# Nanobody changes at the surface of a response regulator

The target is a response regulator from Hyphomicrobiales.

Target sequence: MPSSQPSFVIAVIDDDHDVLGSLRFLLETEGFRVRTYASGADCLSQLASWAPDCFIVDYKMAEMDGLQFAQRLHESGQLGPVILITGYPDEMIEHKAHRIGIERVVLKPHIAESLVASVRSAIADKGFPNGLRKSP

Starting nanobody, numbered sequentially rather than by an antibody scheme: EVQLVESGGGLVQPGGSLTLSCAASGFTFSSYYMAWYRQAPGKKRELVAGVTISGKTGYMDSVKGRFTISRDNAKNSVYLQMNSLRAEDTAVYYCAAFDFRLIRHIYWGQGTLVTVSS

Nothing here is measured in a lab: every structure and every effect is a computational prediction.

## CDR2 and its neighbouring loops

Problem 1. The first candidate carries T57S in the binder's CDR2. The reference, meaning the best design so far, is the starting nanobody, whose placement on the target is too uncertain to assign contacts. Is predicted binding preserved, improved or reduced following T57S?

Solution. Preserved, and the reference keeps T57. The candidate's placement is also uncertain. Serine retains threonine's hydroxyl and drops its methyl group, which suggests that the methyl matters little here.

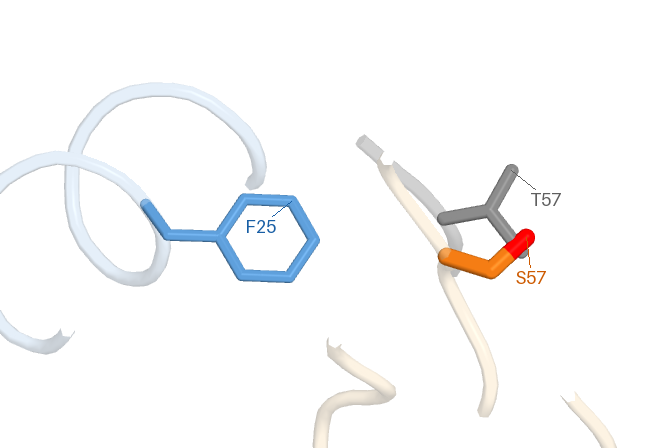
T57S near target F25, with the old side chain in gray, the new one in orange and the target in blue. Here and below, any dashes link polar atoms that lie close in one sampled model; the text counts only contacts that most of the models share.

Problem 2. G50F adds an aromatic ring to CDR2, while L102V shortens a CDR3 side chain. Is this candidate predicted to bind less well than the reference?

Solution. Yes, weaker binding is predicted, and neither change is kept. No reliable contacts explain the result, and this pair alone cannot show which change is responsible.

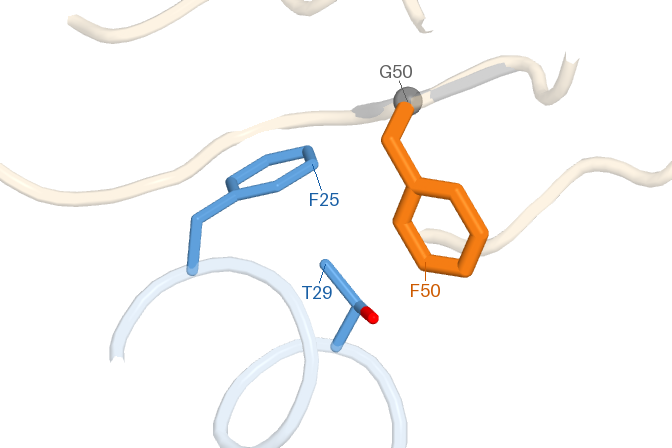
G50F with target F25 and T29, the old binder laid onto the new pose.

Problem 3. Y33N in CDR1 and R104N in CDR3 each install a small amide. Weaker or stronger in the prediction: the binder with both changes?

Solution. Weaker, so Y33 and R104 stay. Losing an aromatic surface or a positive charge could each be costly, but the changes come together and the modelled complex is uncertain.

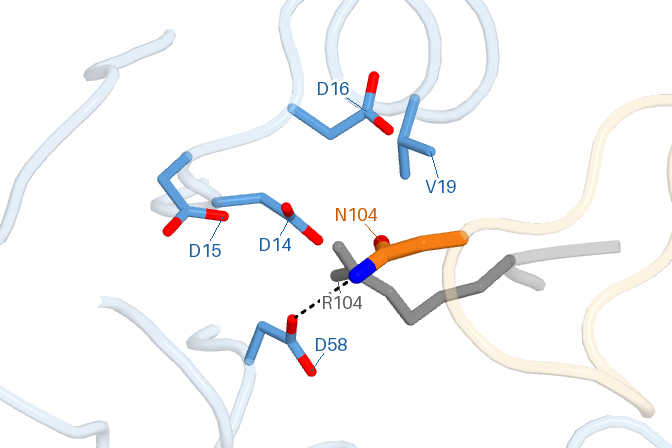
R104N with target D14, D15, D16, V19 and D58.

Problem 4. Y33F keeps the CDR1 ring and removes its hydroxyl. Does this make a better or a worse predicted binder?

Solution. A worse one, and the change is dropped. Both replacements tried at position 33 lack tyrosine's combination of ring and hydroxyl. That combination may matter, although no dependable contact confirms it.

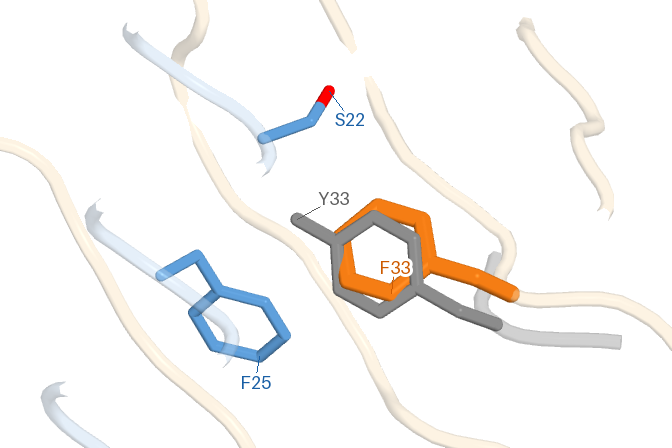
Y33F with target S22 and F25.

Problem 5. G58K gives a CDR2 glycine a long, positively charged side chain. Is computed binding preserved, improved or reduced?

Solution. Reduced, so the reference stands. A flexible, charged chain may be a poor match for this position, but the candidate has no settled placement against which to check that idea.

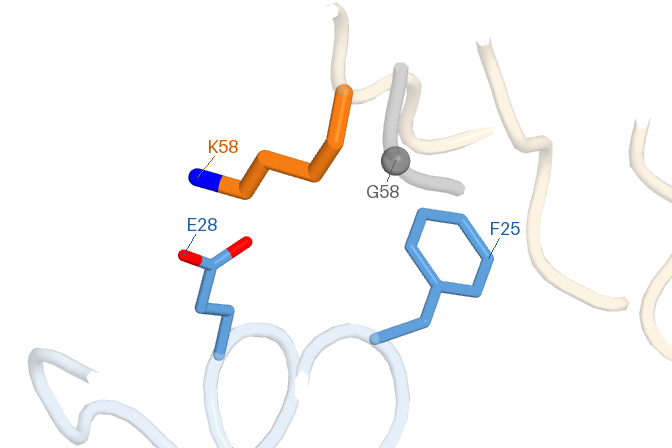
G58K with target F25 and E28.

Problem 6. V51Y and T52M enlarge two adjacent CDR2 residues. Is this candidate expected to bind less well than the reference?

Solution. Yes, weaker binding is expected, and both changes are discarded. Position 51 often faces into a nanobody's core, where tyrosine could crowd the fold, and methionine removes the hydroxyl at 52. Either explanation is conjecture without trustworthy contacts.

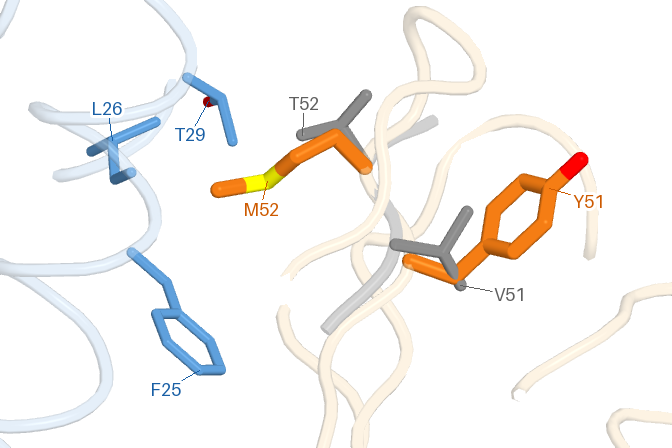
V51Y and T52M with target F25, L26 and T29.

Problem 7. G50S places a small polar side chain at the start of CDR2. Weaker or stronger, as modelled: the binder with G50S?

Solution. Weaker, and G50 remains. Serine is a modest addition, so the position may have little spare room or may need glycine's backbone freedom. The complex is too uncertain to distinguish these possibilities.

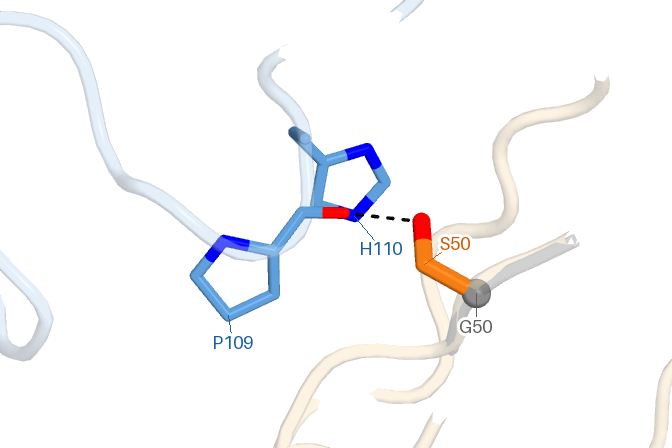
G50S with target P109 and H110, the old binder superimposed on the new pose.

Problem 8. G50I puts a branched hydrophobic residue at the same position. Is the result predicted to be a better or a worse binder?

Solution. A worse predicted binder, leaving the reference unchanged. Contacts remain unknown, but a loss with both serine and isoleucine points toward size or backbone shape more than polarity.

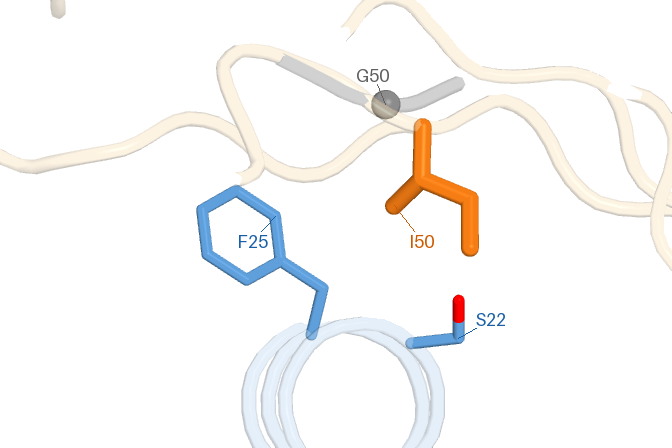
G50I with target S22 and F25.

Problem 9. G50K introduces a flexible, charged side chain there. Is predicted binding preserved, improved or reduced?

Solution. Reduced, and lysine is not retained. Its flexibility apparently does not compensate for replacing glycine, although there is no reliable binding geometry to show why.

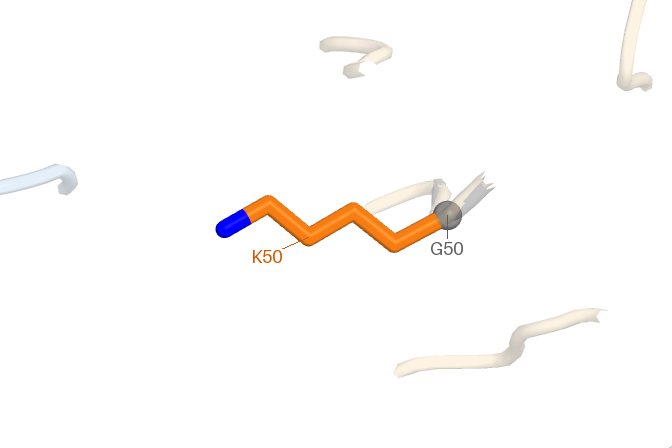
G50K, with the old binder laid onto the new pose and no target residue close enough to draw.

## CDR3 and CDR2

Problem 10. F98T exchanges an aromatic ring near the start of CDR3 for a small polar side chain. Is this candidate predicted to bind less well than the reference?

Solution. Yes, weaker binding is predicted, so threonine is set aside. Position 98 may benefit from a large aromatic surface, an inference from chemistry since this candidate's contacts are unresolved.

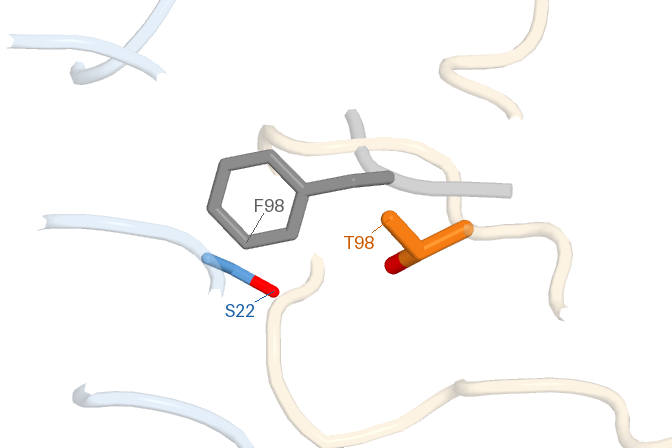
F98T with target S22.

Problem 11. G50F now appears alone in CDR2, with L102 intact. Weaker or stronger: this candidate's predicted binding?

Solution. Weaker, and the reference holds. Phenylalanine is therefore unfavourable even without L102V. Serine, isoleucine, lysine and phenylalanine all rank below glycine, suggesting that position 50 is best left without a side chain, though no firm structure shows the cause.

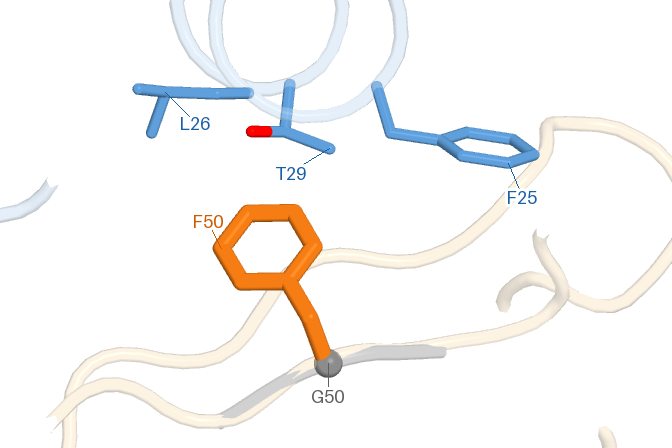
G50F with target F25, L26 and T29, the old binder overlaid on the new pose.

Problem 12. I106N replaces a hydrophobic residue late in CDR3 with an amide of similar size. Does the prediction make this a better or a worse binder?

Solution. A worse binder, as modelled, so I106 stays. Lost hydrophobic packing is a plausible cause, but the uncertain complex cannot identify a partner.

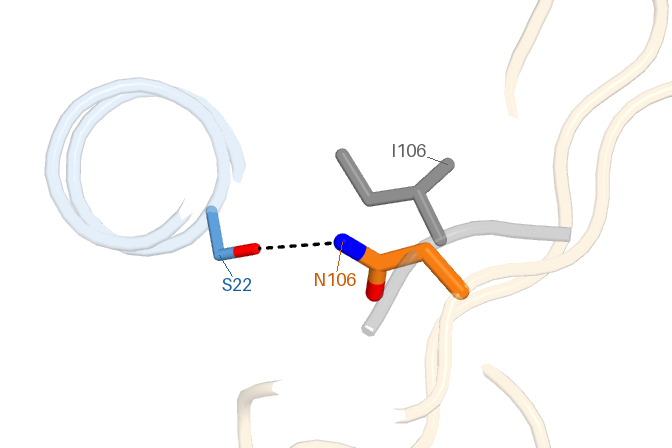
I106N with target S22, the old binder superimposed on the new pose.

Problem 13. I103M trades a branched CDR3 side chain for a longer, unbranched one. Is modelled binding preserved, improved or reduced?

Solution. Reduced, and I103 is retained. Both residues are hydrophobic, so isoleucine's shape or rigidity may be what counts. No dependable contacts settle the point.

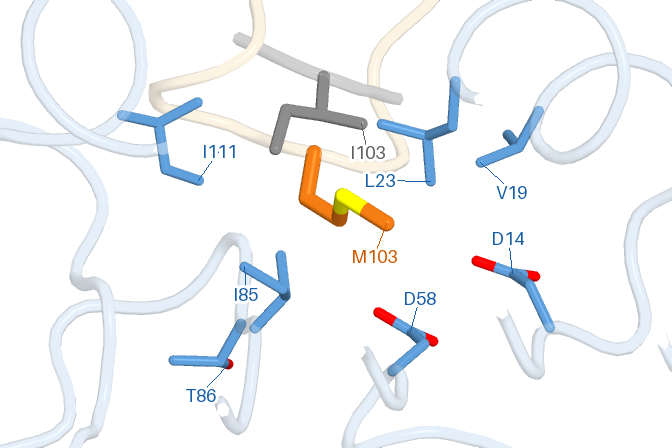
I103M among target residues including V19, L23, I85 and I111.

Problem 14. F98W enlarges the aromatic side chain near the start of CDR3, where the reference's contacts are unknown. Is this candidate expected to bind less well than the reference?

Solution. No, better binding is expected, and this candidate becomes the reference. The binder now has a credible placement, with W98 resting against target S22 and F25.

Tryptophan's broad double ring probably covers this part of the target helix more fully than phenylalanine can. The order at position 98 fits that reading: threonine ranks below phenylalanine, and tryptophan above it.

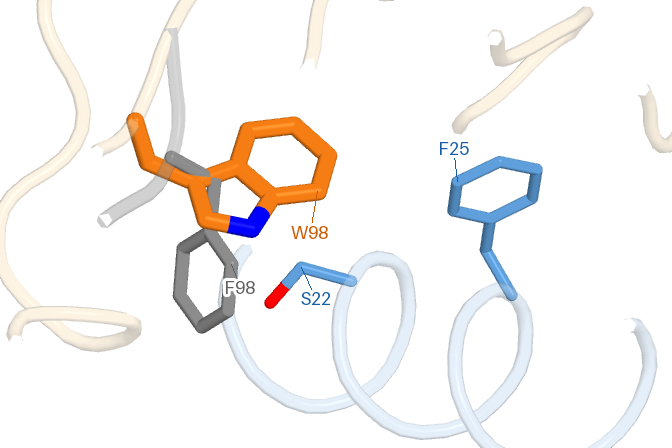
F98W with target S22 and F25.

Problem 15. With W98 in place, this candidate adds G58Y in CDR2 and L102N in CDR3. In the reference, G58 only grazes target F25, and L102 lies against target P109. Weaker or stronger, as computed: the binder with both changes?

Solution. Stronger, and both changes pass into the new reference. Binder Y58 packs against target R24, F25 and E28, while the backbone of N102 forms a hydrogen bond with the backbone of target P109.

Tyrosine plausibly fills space that glycine leaves empty, offering a flat ring to target F25 and to the carbon stems of the charged residues beside it. The earlier loss with lysine suggests that length alone is insufficient, although that candidate lacks W98. The new hydrogen bond does not use asparagine's side chain and may reflect a shift of the loop. Neither change is tested alone, so neither can take the credit.

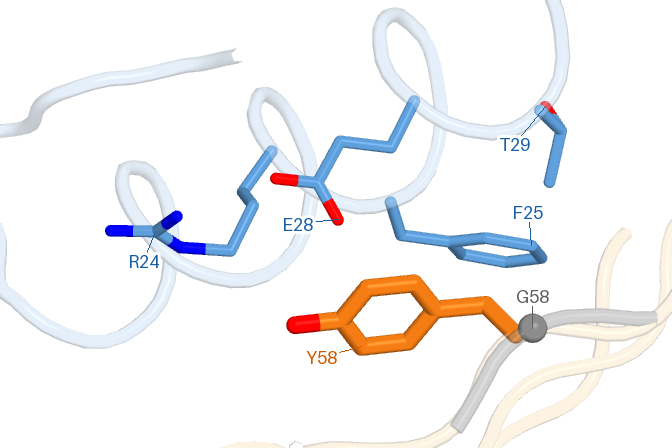
G58Y with target R24, F25, E28 and T29.

## CDR3 beside target I111 and A112

Problem 16. In the reference, CDR3 residue F100 sits against target I111 and A112. F100K replaces its ring with a flexible, positively charged chain. Does this make a better or a worse predicted binder?

Solution. A better predicted binder, and K100 joins the reference. Its backbone forms a hydrogen bond with the backbone of target A112. Elsewhere, binder Y33 gains packing against target A112, and binder I106 against target V19. Binder R104 also loses its contact with target K108, ending a close approach between two positive charges.

The likely explanation is that CDR3 settles into a better position once the ring is gone. Lysine may also suit the neighbourhood of the acidic target E113, but no salt bridge is modelled between them.

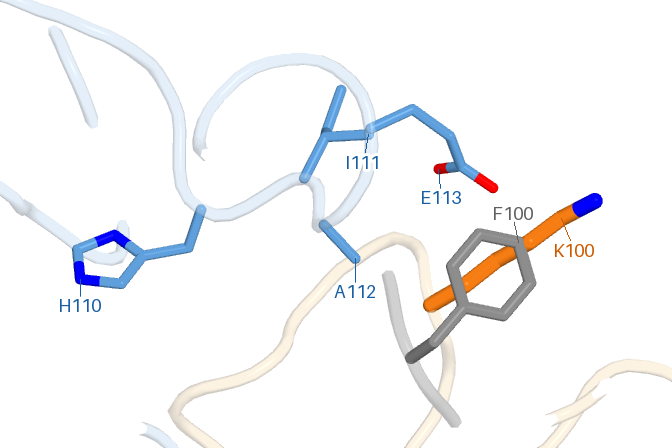
F100K with target H110, I111, A112 and E113.

Problem 17. K100L puts a branched hydrophobic residue in place of the lysine whose backbone bonds to target A112. Is predicted binding preserved, improved or reduced?

Solution. Reduced, so the reference keeps K100. L100 makes only glancing contact with target H110, I111 and A112, and the backbone hydrogen bond disappears. Packing is also lost between binder Y33 and target A112, binder K56 and target T29, and binder I106 and target V19.

Both phenylalanine and leucine rank below lysine, so a hydrophobic side chain here may seat the loop less well. The lost contacts span all three CDRs, suggesting that this one position influences how the whole binder sits.

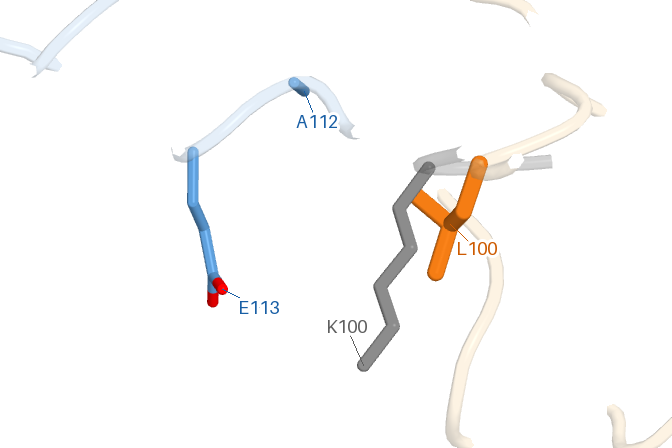
K100L with target A112 and E113.

## What this target wants from a binder

The best design overall is candidate 16, which carries G58Y, F98W, F100K and L102N. It is predicted to bind far better than the starting nanobody, and its interface is modelled with moderate confidence.

Final sequence: EVQLVESGGGLVQPGGSLTLSCAASGFTFSSYYMAWYRQAPGKKRELVAGVTISGKTYYMDSVKGRFTISRDNAKNSVYLQMNSLRAEDTAVYYCAAWDKRNIRHIYWGQGTLVTVSS

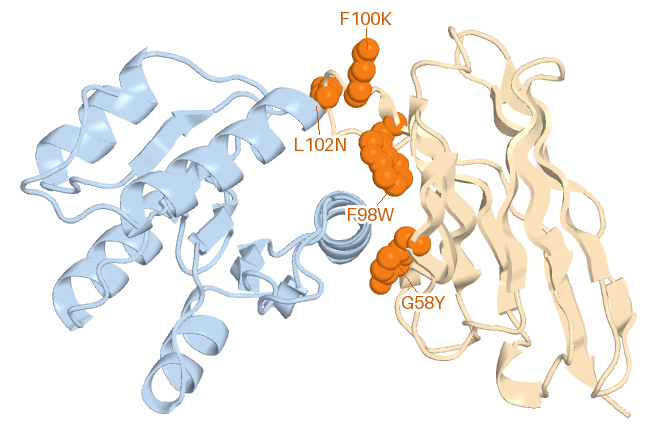
The whole final complex, with the target in pale blue, the binder in pale orange and the side chains that differ from the start as orange spheres.

The predictions favor aromatic side chains around target F25. Binder W98 covers target S22 and F25, binder Y58 spans target R24, F25 and E28, and binder Y33 reaches target F25, L26 and A112. The binder's L47 and T52 complete this cluster, while its K56 forms a hydrogen bond to the backbone of target T29. The evidence is most direct for tryptophan at 98 and tyrosine at 33, since Y58 arrives together with N102.

Along CDR3, they favor backbone pairing supported by branched hydrophobic residues. Binder K100 and I103 make backbone hydrogen bonds with target A112 and H110, respectively. I103 also packs against target L23, and binder I106 against target D18 and V19.

The target's acidic residues are met by arginines. Binder R104 forms salt bridges with target D14 and D58, and framework R45 forms one with target D18, which the binder's Y37 and W108 also contact. These roles rest mainly on the modelled structure, because none of these residues is changed alone.

The predictions argue against adding a side chain at binder position 50, and against phenylalanine at 33, lysine at 58, threonine at 98, methionine at 103 and asparagine at 106, all judged in the uncertainly placed starting design. At position 100 they favor lysine over either hydrophobic residue tried, apparently because the rest of the interface then fits more closely.